Supplementary Note: Stepwise mutation of an antibody Fv modelled on the ribonuclease P protein component of Candidatus Moranbacteria

The target was the protein component of bacterial ribonuclease P, the enzyme that trims precursor tRNAs. The binder was an antibody Fv, and its residues are numbered sequentially along each chain as shown. Nothing was tested for binding; the structures and the outcomes alike came from a computational prediction.

Target: MLTARFRLKNKKNFSKAFRQGKTVSNEALIMKYDEAGAGELKIGFSVGLKYSKKSSERNRVKRWMREAVRPLLGKIKRGYQIIFLVNSKFPYKQMSYSLIKEKLEDLLTRAKLLK

Starting design: VH: DVQLQESGPSLVKPSQTLSLTCSVTGDSISNDLWSWIRKFPGNRLEYMGYVGEFGYNYYNPSLKSRISITRDTSKNQYYLDLNSVTTEDTATYYCANSKGLYWGQGTLVTVSA VL: DIVLTQSPATLSVTPGNSVSLSCRASQSVENSLHWYQQKSHESPRLLIKYVDILESGIPSRFSGSGSGTDFTLSINSVETEDFGMYFCQQRLGFPYTFGGGTKLEIK

In the starting model, the VH covered the target stretch from Phe90 to Glu105. VH Leu33 and Tyr50 lay against target Leu99, Glu53 hydrogen-bonded to Ser98 and to the backbone of Tyr97 and Ser98, and Phe54, Tyr56 and Tyr58 rested on Ser96, Lys93, and Phe90 with Gln94. VH Ser98 hydrogen-bonded to Glu102, Lys99 formed a salt bridge with Glu105, and Asp32 sat close to Glu102, a like charge. The VL held the target's far end: Glu30 and Asn31 bound Arg110, Tyr50 packed on Asp106, Thr109 and Arg110 while hydrogen-bonding to Asp106, Asp52 paired with Lys112, and Tyr96 hydrogen-bonded to Glu27 and Lys103. This design was the first baseline.

Step 1 combined D32N+N57T, both in the VH. Asp32 sat near target Glu102, and Asn57 had no steady contact. The pair scored above the baseline and replaced it. Asn32 now grazed Ser98, Thr57 grazed Gln94, and the neighbouring VH Tyr58 gained a hydrogen bond to Gln94. Relief of the repulsion between Asp32 and Glu102 is a likely reason, though the two mutations were not separated.

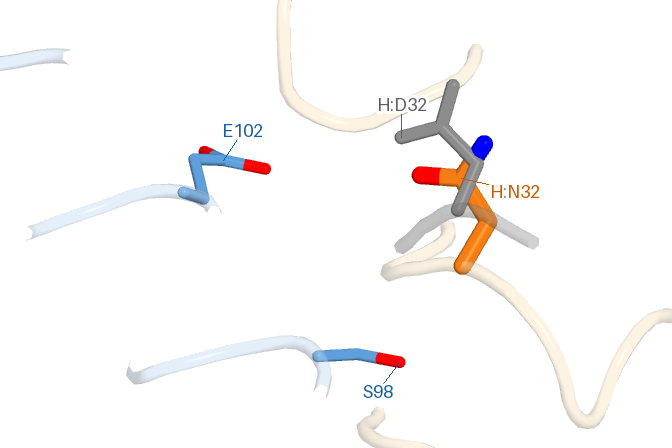
VH D32N, with the old side chain in gray, the new one in orange and target residues Ser98 and Glu102 in blue. Throughout, dashed lines are the polar contacts of just the one model drawn; the text counts only contacts that most of the models share.

Step 2 paired VH E53Q with VL Y50K. Glu53 hydrogen-bonded to Ser98 and to the backbone of Tyr97 and Ser98, and packed on Ser96 to Ser98; Tyr50 packed on Asp106, Thr109 and Arg110 and hydrogen-bonded to Asp106. The double mutant scored far below the baseline, which was kept. The model no longer placed the antibody with confidence, so no new contacts can be read. Losing the tyrosine ring, the glutamate's charge, or both may be responsible.

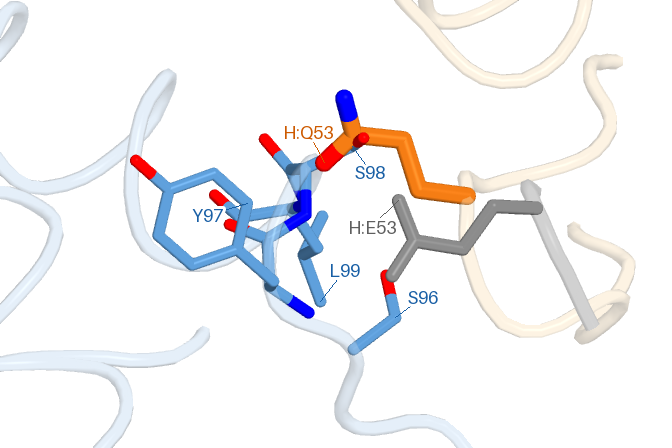
VH E53Q laid onto the earlier design's pose, with target residues Ser96, Tyr97, Ser98 and Leu99.

Step 3 was VH S30R, at a position where the serine only brushed target Ser98. It scored level with the baseline, which stayed in place. Arg30 hydrogen-bonded to Ser98 through its own backbone; since the new side chain itself made no steady contact, a neutral result is unsurprising.

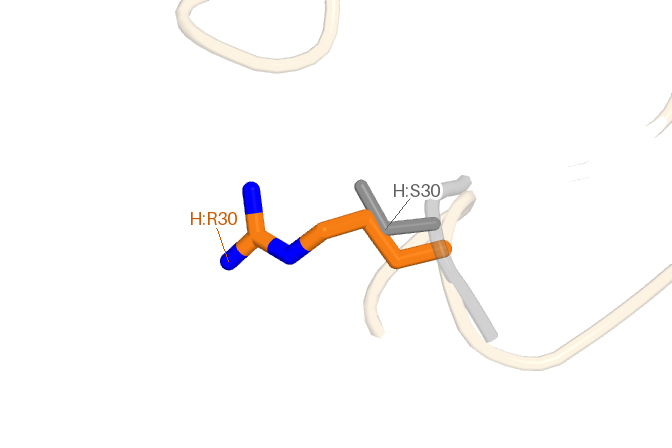
VH S30R, with no target residue close enough to be drawn.

Step 4 was VL Y50F, a mutation that removes only the hydroxyl group from the tyrosine packed on Asp106, Thr109 and Arg110. The score fell far below the baseline, which was retained, and the predicted placement lost its confidence. Phenylalanine keeps the ring but cannot make the side-chain hydrogen bond to Asp106, which suggests that this bond matters.

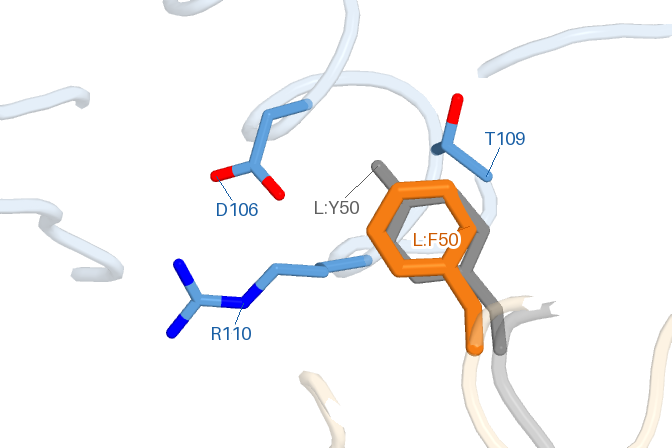
VL Y50F, with target residues Asp106, Thr109 and Arg110.

Step 5 joined VH S98N with VL F94L. Ser98 hydrogen-bonded to target Glu102, while Phe94 had no steady contact. Together they scored above the baseline and became the new one. Asn98 kept the hydrogen bond and also packed on Glu102, and Leu94 settled against Glu27. VH Tyr56 gained packing on Met95, while Phe54 lost Ser96 and Tyr58 lost its contacts with Phe90 and Gln94. The larger polar side chain at VH 98 and the new VL contact may both have helped; their shares are unknown.

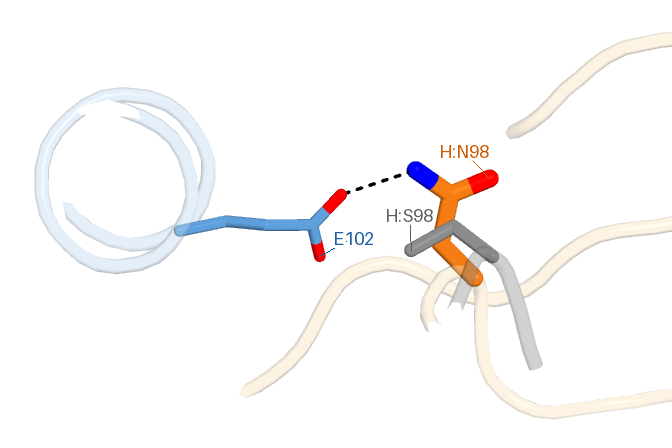
VH S98N, with target residue Glu102.

Step 6 was VL Y50Q, again replacing the tyrosine that packed on Asp106, Thr109 and Arg110 and hydrogen-bonded to Asp106. It scored far below the baseline, which did not change, and no reliable placement remained. Glutamine is polar but has no aromatic ring, so polarity alone apparently does not suffice here.

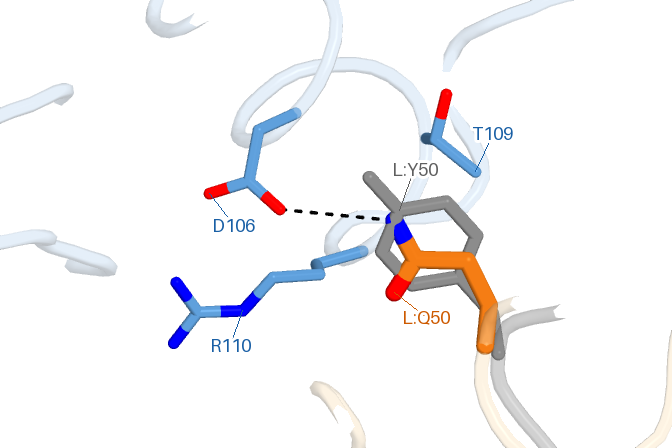
VL Y50Q, with target residues Asp106, Thr109 and Arg110.

Step 7 was VL N31K. Asn31 packed on target Arg110 and hydrogen-bonded to its backbone. The mutant scored below the baseline, which was kept. Lys31 lost both contacts and came close to Lys112, a like charge. In the VH, Asn32 gained a hydrogen bond to Lys101, Glu53 lost its packing on Ser96, and Tyr56 moved from Met95 to Ser96. Adding positive charge to an already basic patch probably explains the drop.

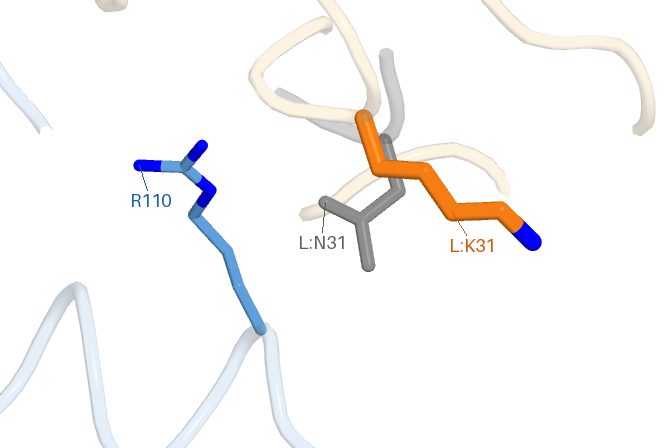
VL N31K, with target residue Arg110.

Step 8 was VH Y56K, replacing a tyrosine that packed on target Lys93 and Met95. This scored above the baseline and was carried forward. Lys56 packed on Lys93 and Gln94 and hydrogen-bonded to the backbone of Met95, and VH Asn32 gained a hydrogen bond to Lys101. A long, flexible side chain with a polar end may suit this stretch because it can pack and hydrogen-bond at once.

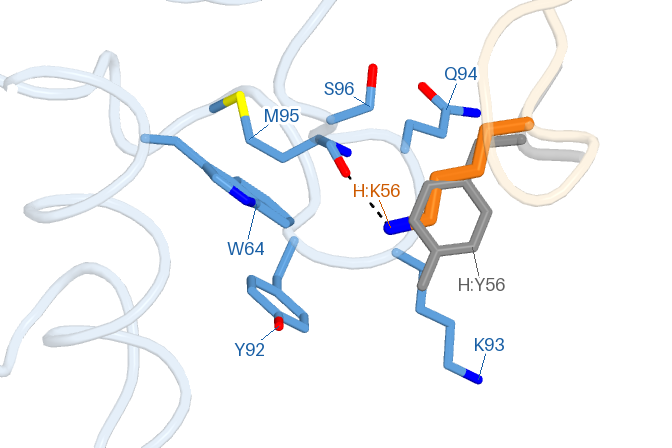
VH Y56K, with target residues Trp64, Tyr92, Lys93, Gln94, Met95 and Ser96.

Step 9 was VL Y96M, at a tyrosine that hydrogen-bonded to target Lys103. The result was far below the baseline, which stood. Met96 had no steady contact with the target. Methionine offers no hydroxyl for such a bond, the likeliest reason for the loss.

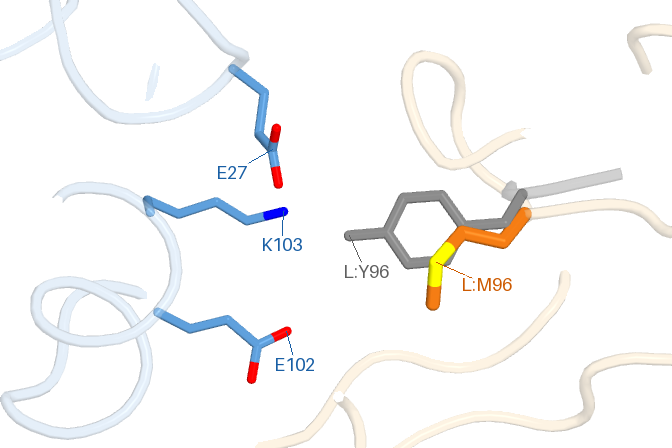
VL Y96M, with target residues Glu27, Glu102 and Lys103.

Step 10 combined VH S30H with VL D52P. Ser30 grazed target Ser98 and Asp52 grazed Lys112. The pair scored below the baseline, so neither mutation was kept. His30 and Pro52 touched the same residues just as lightly, while in the VL Ser32 gained a hydrogen bond to Arg110, Ile53 packed on Thr109, and Arg91 came near Lys103, a like charge. The contacts do not clearly explain the decline, though losing a negative charge beside Lys112 may contribute.

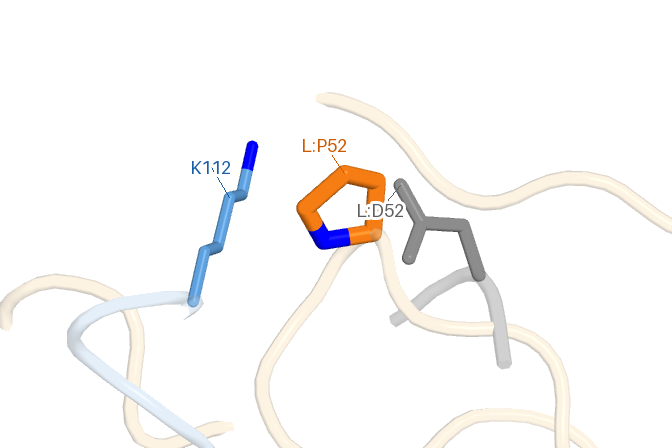
VL D52P, with target residue Lys112.

Step 11 paired VH N31H with VL Y50L. Asn31 hydrogen-bonded through its backbone to target Ser98 and Lys101; Tyr50 held Asp106, Thr109 and Arg110 as before. The score dropped far below the baseline, which was retained, and the pose was no longer confident. Leucine has neither ring nor hydroxyl, a plausible cause, but the histidine's part is unresolved.

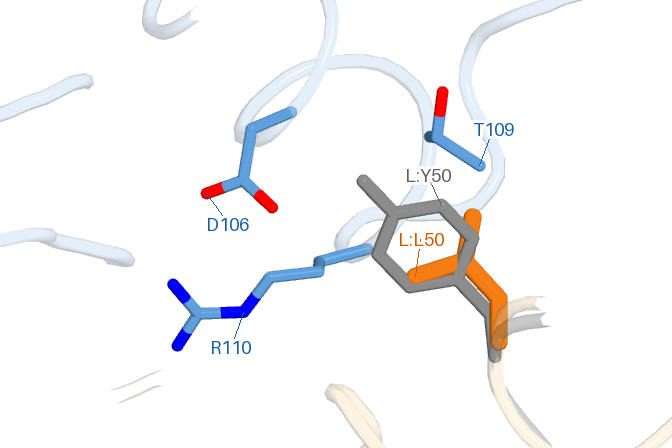
VL Y50L laid onto the earlier design's pose, with target residues Asp106, Thr109 and Arg110.

Step 12 joined VH N32D with VL L94N. Asn32 hydrogen-bonded to target Lys101 and, through its backbone, to Ser98; Leu94 packed on Glu27. The combination scored far below the baseline, which remained, and confidence in the placement was lost. Returning a negative charge near Glu102 and giving up a greasy side chain are both possible causes, not separated here.

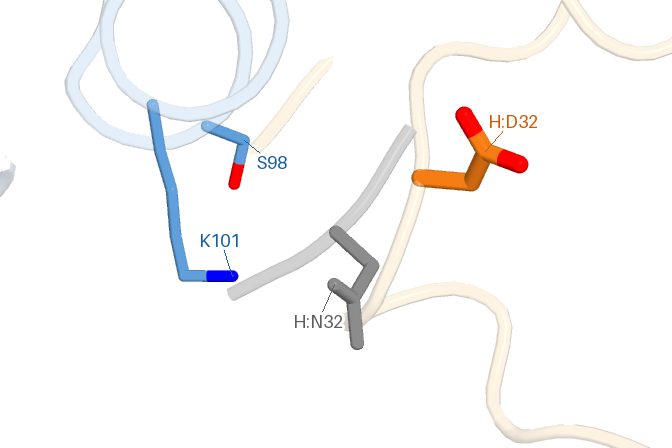
VH N32D, with target residues Ser98 and Lys101.

Step 13 was VH G52H, at a glycine without steady target contact. It scored above the baseline and took its place. His52 hydrogen-bonded to the backbone of Gln94 and packed on Ser96. Nearby in the VH, Ser30 gained a backbone hydrogen bond to Ser98, Glu53 one to Ser96, and Phe54 packed on Trp64, while Asn31 and Asn32 lost backbone hydrogen bonds. The likely gain is a side chain able to both pack and hydrogen-bond where there was none.

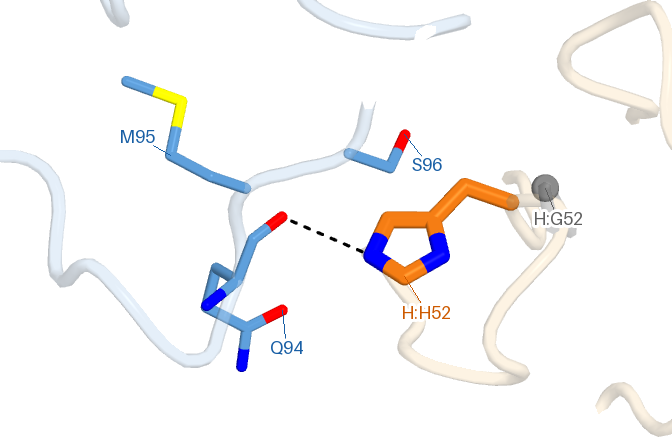
VH G52H, with target residues Gln94, Met95 and Ser96.

Step 14 combined N98S+K99R in the VH. Asn98 hydrogen-bonded to and packed on target Glu102; Lys99 packed on Glu102 and paired with Glu105. The pair scored below the baseline, which was kept. Ser98 retained only the hydrogen bond, whereas Arg99 formed salt bridges with both glutamates. VH His52 and Lys56 gained contacts, but VH Leu33 lost its packing on Glu102 and VL Arg91 its salt bridge there. Those losses may outweigh the added charge pairing; neither mutation can be blamed alone.

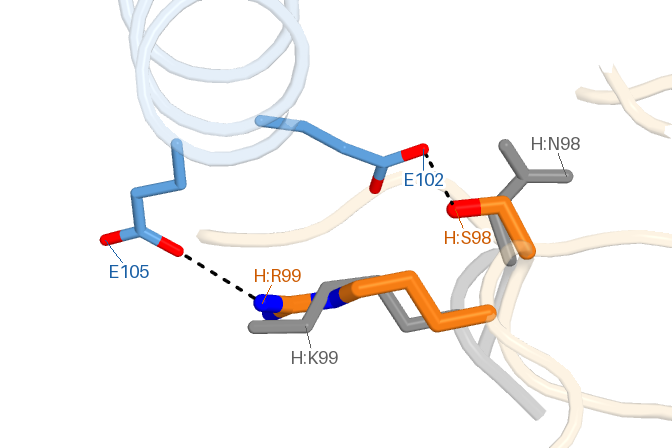
VH N98S+K99R, with target residues Glu102 and Glu105.

Step 15 paired VH N31S with VL S32K. Asn31 now only skimmed target Ser98, and VL Ser32 hydrogen-bonded to Arg110. The score was far below the baseline, which held, and the placement became unreliable. A lysine facing Arg110 would be expected to repel it, but the serine's effect was not isolated.

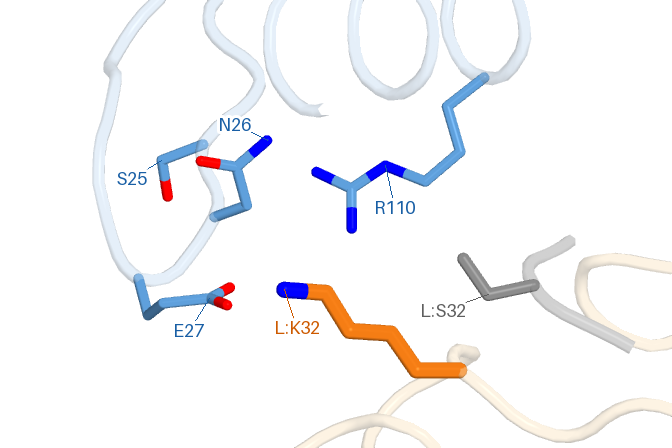
VL S32K, with target residues Ser25, Asn26, Glu27 and Arg110.

Step 16 was VH T57I, at a threonine that lightly touched target Gln94. It scored level with the baseline, which was not replaced. Ile57 made a backbone hydrogen bond to Gln94. VH His52 gained a hydrogen bond to Ser96 and packing on Leu99 but lost packing on Ser96; Glu53 gained packing on Ser96, while Ser30 and Leu33 each lost a contact. This even exchange fits the unchanged score.

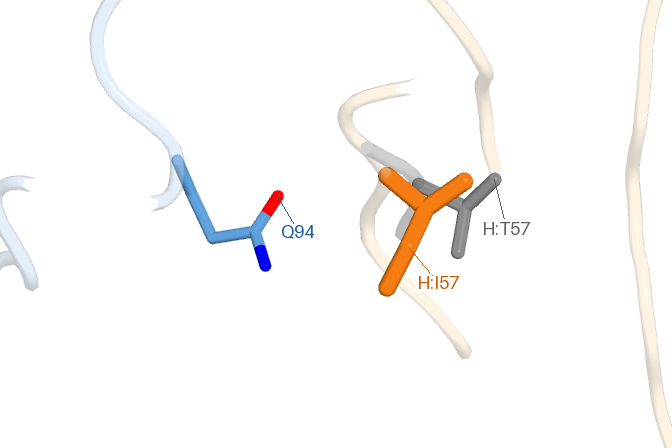
VH T57I, with target residue Gln94.

The best design was therefore the one from step 13, carrying D32N, G52H, Y56K, N57T and S98N in the VH and F94L in the VL. It scored far above the starting design, with a confidently predicted interface.

Final design: VH: DVQLQESGPSLVKPSQTLSLTCSVTGDSISNNLWSWIRKFPGNRLEYMGYVHEFGKTYYNPSLKSRISITRDTSKNQYYLDLNSVTTEDTATYYCANNKGLYWGQGTLVTVSA VL: DIVLTQSPATLSVTPGNSVSLSCRASQSVENSLHWYQQKSHESPRLLIKYVDILESGIPSRFSGSGSGTDFTLSINSVETEDFGMYFCQQRLGLPYTFGGGTKLEIK

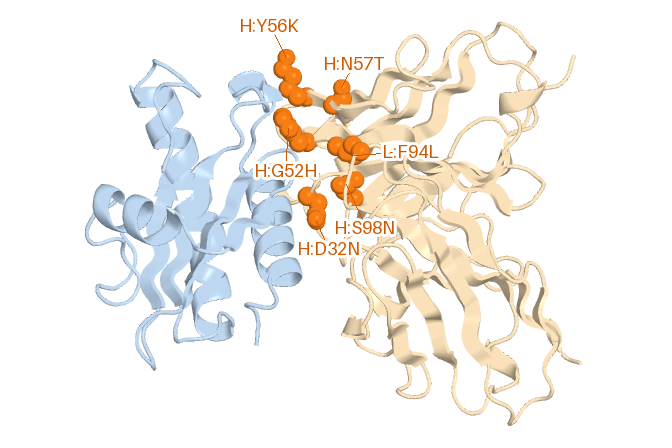
The whole final complex, with the target in pale blue, the binder in pale orange and the side chains that differ from the start as orange spheres.

Taken together, the predictions favor a binder that keeps a tyrosine at VL 50, where the ring and hydroxyl both seem needed against Asp106, Thr109 and Arg110: phenylalanine and glutamine each failed alone, and lysine and leucine failed in pairs. They also favor tyrosine at VL 96, for Lys103, and a small, neutral polar residue at VL 31, beside Arg110. Extra positive charge near Arg110 and Lys112 is best avoided.

On the VH side, side chains that pack and hydrogen-bond suit the stretch from Lys93 to Ser96, as His52 and Lys56 did when introduced, although Lys56 is not among the steady contacts of the final model. Near Glu102, the predictions lean toward neutral Asn32 and Asn98 over aspartate and serine, with Lys99 pairing with Glu105; these preferences rest on combined mutations and remain tentative. Glu53 makes many contacts, but its own contribution was never isolated. VH 30 and 57 appear tolerant, since S30R and T57I changed little.